Mutations in a minibinder against MjaVIP

The target was MjaVIP, a putative type II restriction enzyme from Methanocaldococcus jannaschii. Its site was a mostly helical surface near the N-terminus, with a hydrophobic strip bordered by charged residues. All structures and outcomes described here were computed rather than measured.

Target sequence: MLHFGGFIMEINHISKILEKEREEYIRNKVEEYLKQGFSKDDAVNKANQSWRTYIGHRIQDVIYNLLKKFLKDSGLKVTTDKALNNRNLPEELDKVKRLIAINYGEYLFLPDADVIVYKVENNDIKIIAIISVKNSFRERRFETTYWKLKLKESPVTSHIKVFLATPDKDNEISYKCPNGKPKKMRIILEYELDGIYFLKEDFEETEKAKHFGKIVEDIIEISKKL

Starting binder, 83 residues: SDLEARAKMLIEFAEYLIRLAEELLEEGRPEFAIEWLKMAVRFLQLALELARKNNLDELAERIEKLIERAKELIERAEKIKES

Predicted complex (target, then binder):
């Protein structure tokens, strides 16, 4: 822990890095949409949506690469839902896909899991955790908790930890209400999920709500119990 | 050793950040690239501290060269930003 103190500090600043470029990105996109014939209001709305999509993919990519690099010496492998949706999957990833899929009768669906951590032991694959990456909570705010509940319904998936990773840039779950009570969304997410990992320095810390830099250690500890 | 493995993890992640910054420079986003490069330098400095504490001279030399490269990329990105 202590010898990774500088690591934890630097990782928590990811959201600050991402926000520095927001104004220029949005300005350029507004100009692009205006040239395409959109009204000013429509261009602004489209530019903001474009930014949210762009930055969400960037955060996910950074998290994927961080976990891949820092977990490999512990015998842990990392993949993504995007990789699992490819048509020509290697046998190992096909097994990972089958192990996390939810059965809806004649249909199989993957949970909305951005990053998946697993290990291979004696030709068997064990899913350790899935990490959902959310930049904001405007739509689909409880989708992660839904997938946690679905995974708990089966004994073959009930062990899988479900984590939320977020910069929470709009402070939707970071702080208590002015009356001192936690926000409703924070209460529900913290109760249902196995952990919330913040990509920023300042938020209300609890046993389940931690700095993102601690996720590596937590995943390694969980994997040893399986 | 355990400290050597930790230094190597920090180096590998910093190398990813450098590659990310190089892609952003090619996309014409030097301000964004600079911020990722600064983070890469900080991770490399943490790795250098670990390497020096454990007398890993070859690794420390490798890390120092990576820091120099990242700083040169920052300087190049700053010039692009100003033009």

At the start, the binder's first helix lay along target residues R58 to D73, and its second mainly along G6 to E21. Each variant added binder mutations to the current lead, initially the starting design.

The first variant combined R29L, E31K and F32K. Binder R29 had grazed target Y25 and Y54, E31 had sat near target E21 and E24, and F32 had rested on target E21 and Y54. It was far inferior by the score. No reliable pose emerged, so the contacts could not show which mutation was responsible.

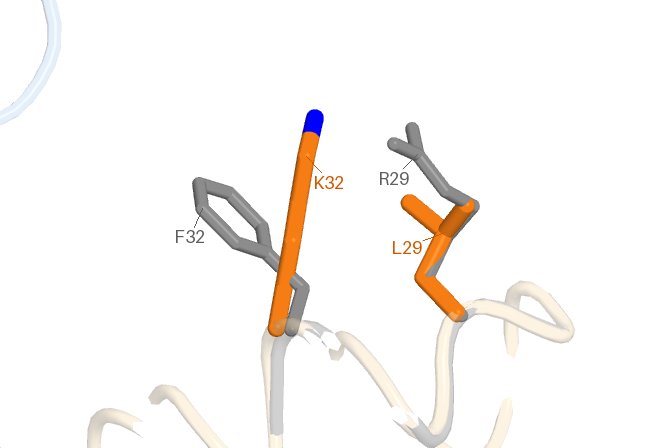
F32K and R29L, with the old binder overlaid on the new pose, old side chains gray and new ones orange; target residues, elsewhere blue, are too distant to appear. Here and below, any dashes link polar atoms that lie close in one sampled model; the discussion ignores those that don't recur across predictions.

E31K was next combined with A5K, K8E and M39F. Binder A5 had skimmed target D73, K8 had no lasting contact, and M39 had lain against target I14 and I17. Predicted affinity increased, and this became the current lead. K31 formed a salt bridge with target E24, while F39 added target E10 and H13 to the methionine's partners. Relief of charge repulsion and broader packing may each have helped.

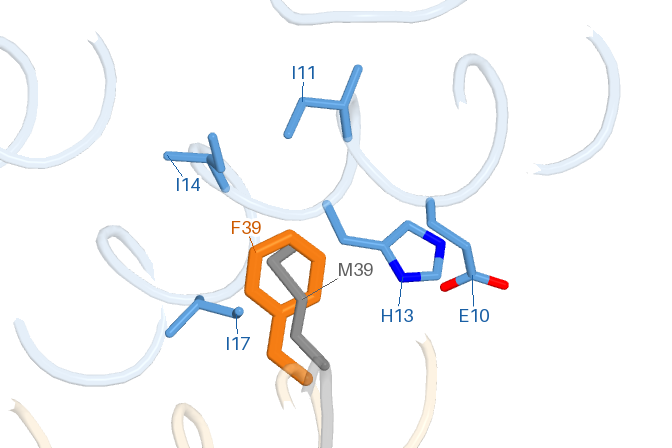
M39F among target E10, I11, H13, I14 and I17.

In the variant with M9L, F39M and F43I, binder M9 had touched target F70 and D73, F39 the patch around target I14, and F43 target F7, E10 and I11. The modelled interface probably deteriorated. L9 lost target D73, M39 traded target H13 for I11, and I43 no longer reached I11. Isoleucine may have filled the space less well than a ring, though its effect was not isolated.

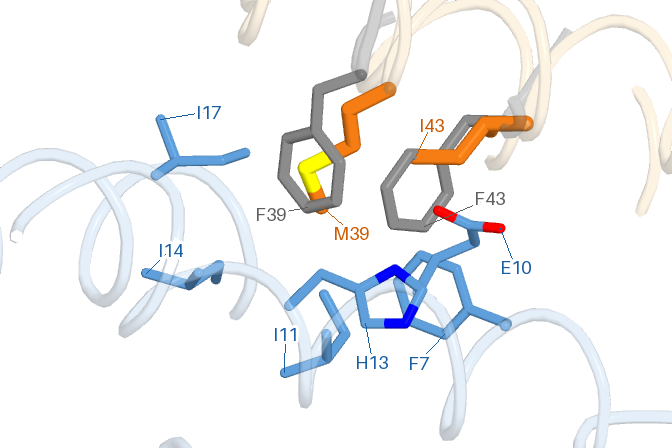
F39M and F43I beside target F7, E10, I11, H13, I14 and I17.

Y16F came with F39M, which again replaced the ring over target I14. Binder Y16 had hydrogen-bonded to target D61 and leaned on V62 and N65. The calculation showed no real preference, and the lead was kept. F16 touched all three without the hydrogen bond, and M39 met target I11. The tyrosine hydroxyl seemed dispensable, unless the two changes offset each other.

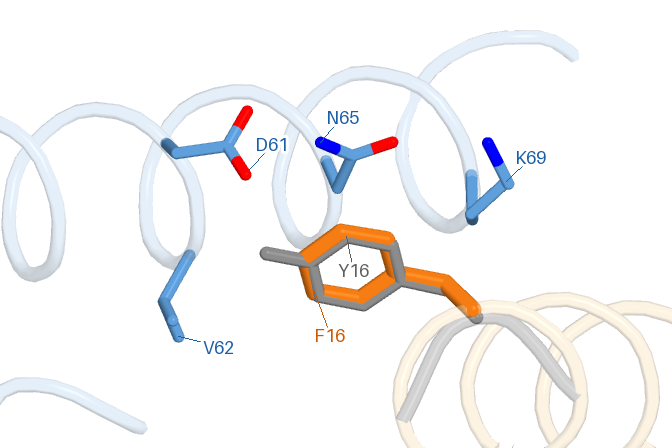
Y16F near target D61, V62, N65 and K69.

The same F39M was then paired with L10F, where the leucine had contacted target F70. Predicted affinity held about level, and neither mutation was retained. F10 reached both target F7 and F70, while M39 covered only target I14 and I17. Packing gained at one position may have balanced packing lost at the other, or neither mattered much.

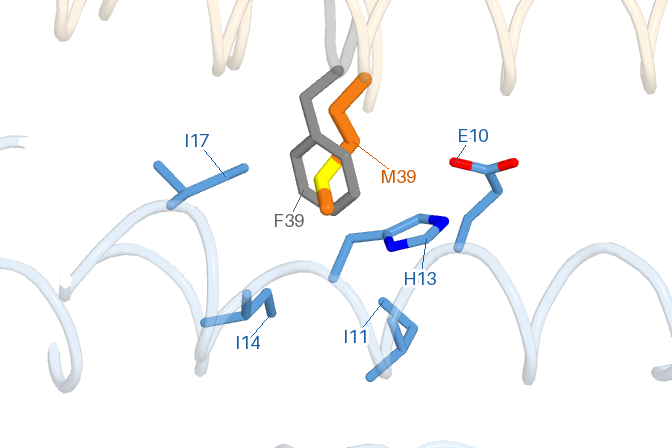
F39M facing target E10, I11, H13, I14 and I17.

Another variant carried K5H, M9Q, F39L and L46M. Binder K5 had brushed target D73, M9 had touched target F70 and D73, F39 had spanned target E10 to I17, and L46 had lain on target G6. It outperformed the current lead in silico and replaced it. H5 settled against target D73, Q9 hydrogen-bonded to the backbone of target F70, L39 kept target E10 and I17, and M46 reached target F7 and E10. Glutamine's amide and methionine's longer reach plausibly suited these edges of the site, but the gain belonged to the set.

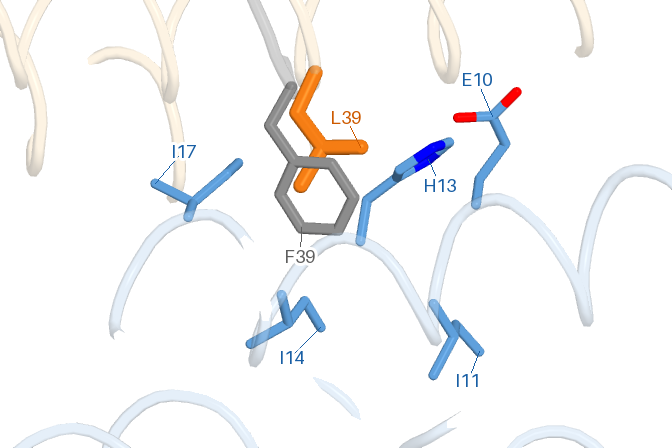
F39L with target E10, I11, H13, I14 and I17.

L24Y, F32I and K53E followed. Binder L24 had scarcely reached target E21 and R58, F32 had covered target K20, E21 and E24, and K53 had no stable partner. The result was about equal by the score, so the lead stood. Y24 hydrogen-bonded to target E21, Y54 and R58, whereas I32 retained only E21. Lost packing may have cancelled the benefit of the new bonds.

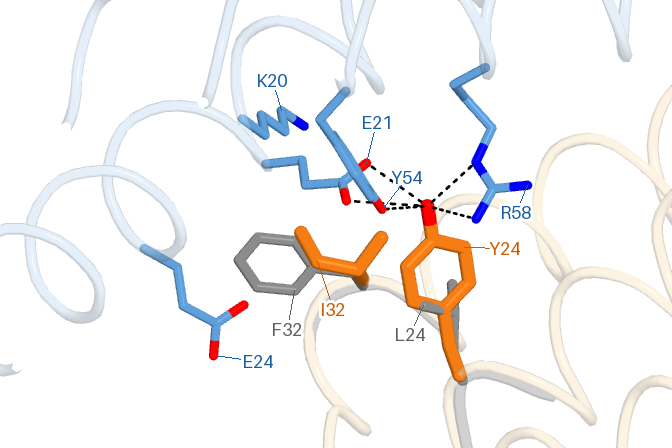
L24Y and F32I near target K20, E21, E24, Y54 and R58.

F13V was tested alone, at a first-helix position whose ring had nestled against target N65, L66 and F70. Predicted affinity decreased sharply. V13 touched target K69 and F70, and neighboring contacts shifted, with binder L10 losing F70 and binder E12 losing its packing against K69. Valine was probably too short to fill this hydrophobic part of the interface.

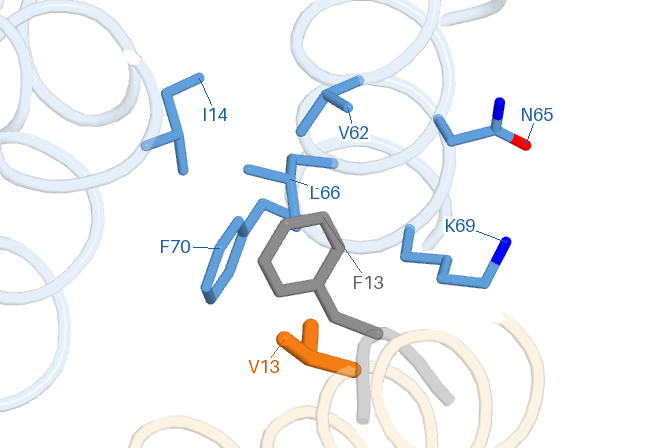
F13V among target I14, V62, N65, L66, K69 and F70.

L24Y was also tested alone, replacing the leucine that had only grazed target E21 and R58. The calculation slightly favored it, making it the current lead. Y24 lay against both residues and hydrogen-bonded to them and to target Y54. A longer side chain with a polar tip apparently suited this polar corner, and the result suggested that F32I or K53E had earlier masked a small gain.

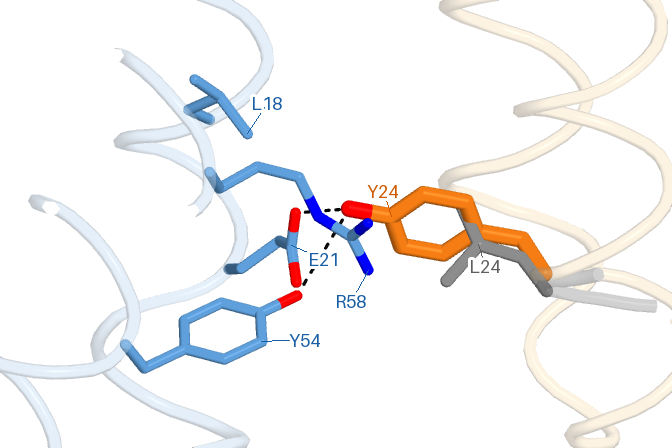
L24Y beside target L18, E21, Y54 and R58.

The next variant combined H5K, L17V and Y24L. Binder H5 had hydrogen-bonded to target D73, L17 had no persistent target contact, and Y24 had bonded to target E21, Y54 and R58. It underperformed in silico. K5 touched target D73 without the hydrogen bond, and L24 only skimmed target Y54 and R58. The lost bonds were a likely cause, although V17, still away from the target, could have altered the binder's own packing.

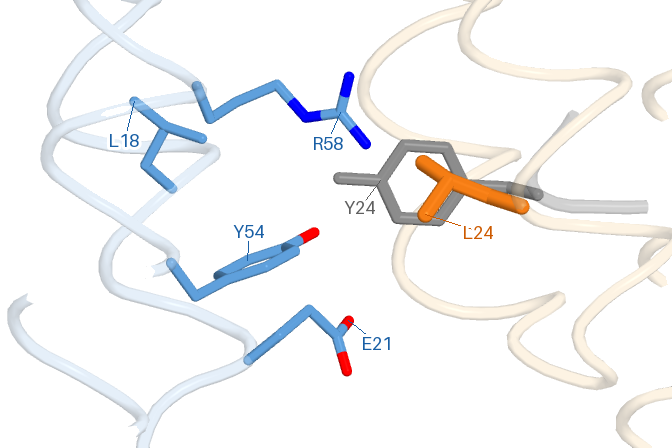
Y24L beside target L18, E21, Y54 and R58.

H5K and Y24L were then joined by Q9K, at a glutamine that had hydrogen-bonded to target D73 and the backbone of target F70. The modelled interface deteriorated. K9 made a salt bridge with target D73 but lacked the backbone bond, and K5 and L24 made only marginal contact. The new charge pair apparently could not compensate for the hydrogen bonds lost across these positions.

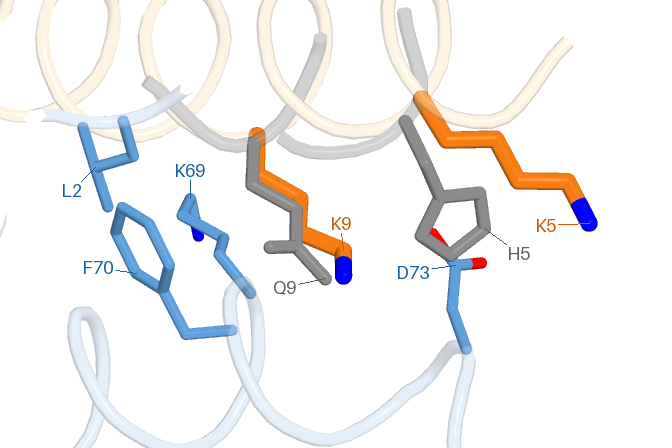
Q9K and H5K near target L2, K69, F70 and D73.

R6I, Y16H and W36Q were made together. Binder R6 had contacted target M1 and L2, bonding to the M1 backbone, while Y16 had rested on target V62 and N65, and W36 on target I14, I17 and L18. The calculation strongly disfavored this variant, and the binder could not be placed reliably. Putting a polar amide where tryptophan had covered aliphatic residues was a plausible cause, but the other mutations may have contributed.

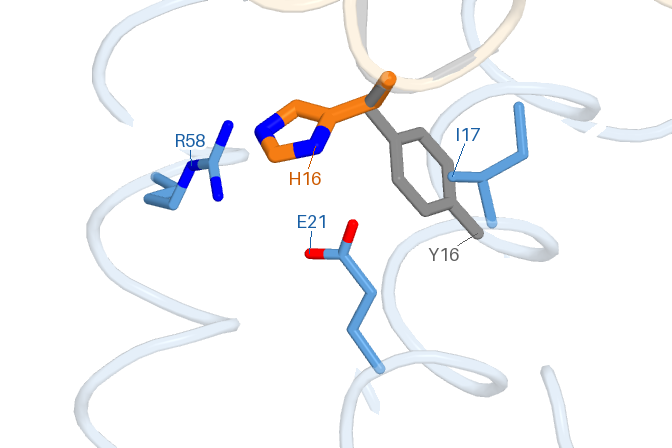
Y16H, with the old binder overlaid on the new pose, and target I17, E21 and R58.

F43Y accompanied H5K and Y24L in another variant. Binder F43 had sat against target F7, E10 and I11, while H5 and Y24 had supplied their hydrogen bonds. It was far inferior by the score. Those bonds disappeared, and Y43 bonded to the backbone of target F7 and I11 but stopped packing against I11. The drop exceeded those of the earlier variants with H5K and Y24L, suggesting that a hydroxyl was costly in this largely nonpolar spot.

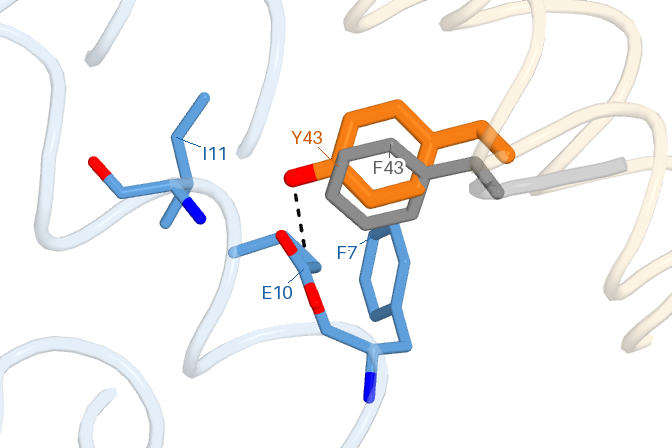
F43Y against target F7, E10 and I11.

F43W, again with H5K and Y24L, replaced the same ring over target F7, E10 and I11. Predicted affinity decreased greatly. W43 kept those partners and added target F70, but binder F13 lost its contact with F70, and K5 and L24 again lacked hydrogen bonds. The larger ring may have crowded its neighbors, although it was never tested alone.

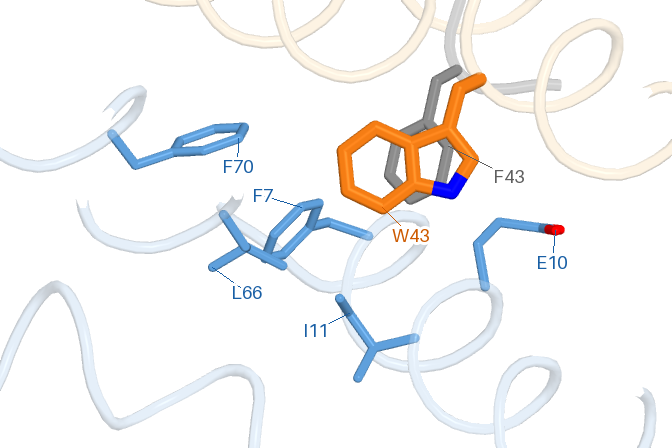
F43W among target F7, E10, I11, L66 and F70.

The best design was the lead obtained with L24Y alone. It carried A5H, K8E, M9Q, L24Y, E31K, M39L and L46M relative to the start, was far superior to it by the score, and had a confidently predicted interface.

Final sequence: SDLEHRAEQLIEFAEYLIRLAEEYLEEGRPKFAIEWLKLAVRFLQMALELARKNNLDELAERIEKLIERAKELIERAEKIKES

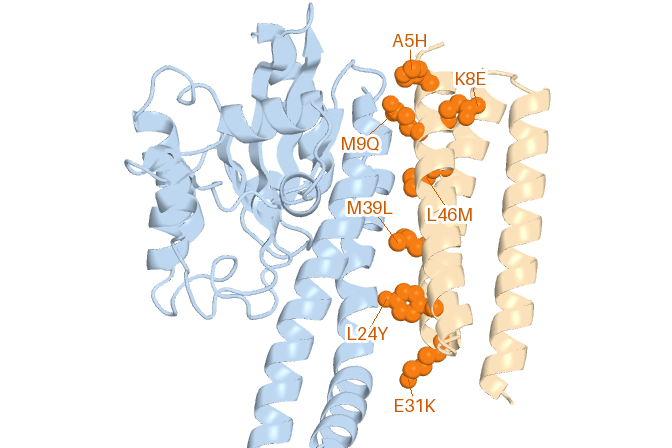
The final complex, with the target pale blue, the binder pale orange and side chains changed from the start as orange spheres.

Overall, the predictions favored a hydrophobic center: binder F13 against target L66 and F70, F43 against target F7 and I11, and W36 over target I14, I17 and L18. The evidence was cleanest for F13, since the others changed only in combinations. Binder position 39 appeared to accept several nonpolar side chains, and position 16 either tyrosine or phenylalanine.

At the rim, the favored designs offered hydrogen bonds, from binder Y24 to target E21, Y54 and R58, and from binder H5 and Q9 to target D73. They also kept F32, placed M46 by target F7 and dropped the acid at position 31, near target E21 and E24. The predictions argued against shrinking F13 and, less directly, against swapping F43 for a smaller, larger or more polar residue, or replacing F32 or W36 with polar side chains.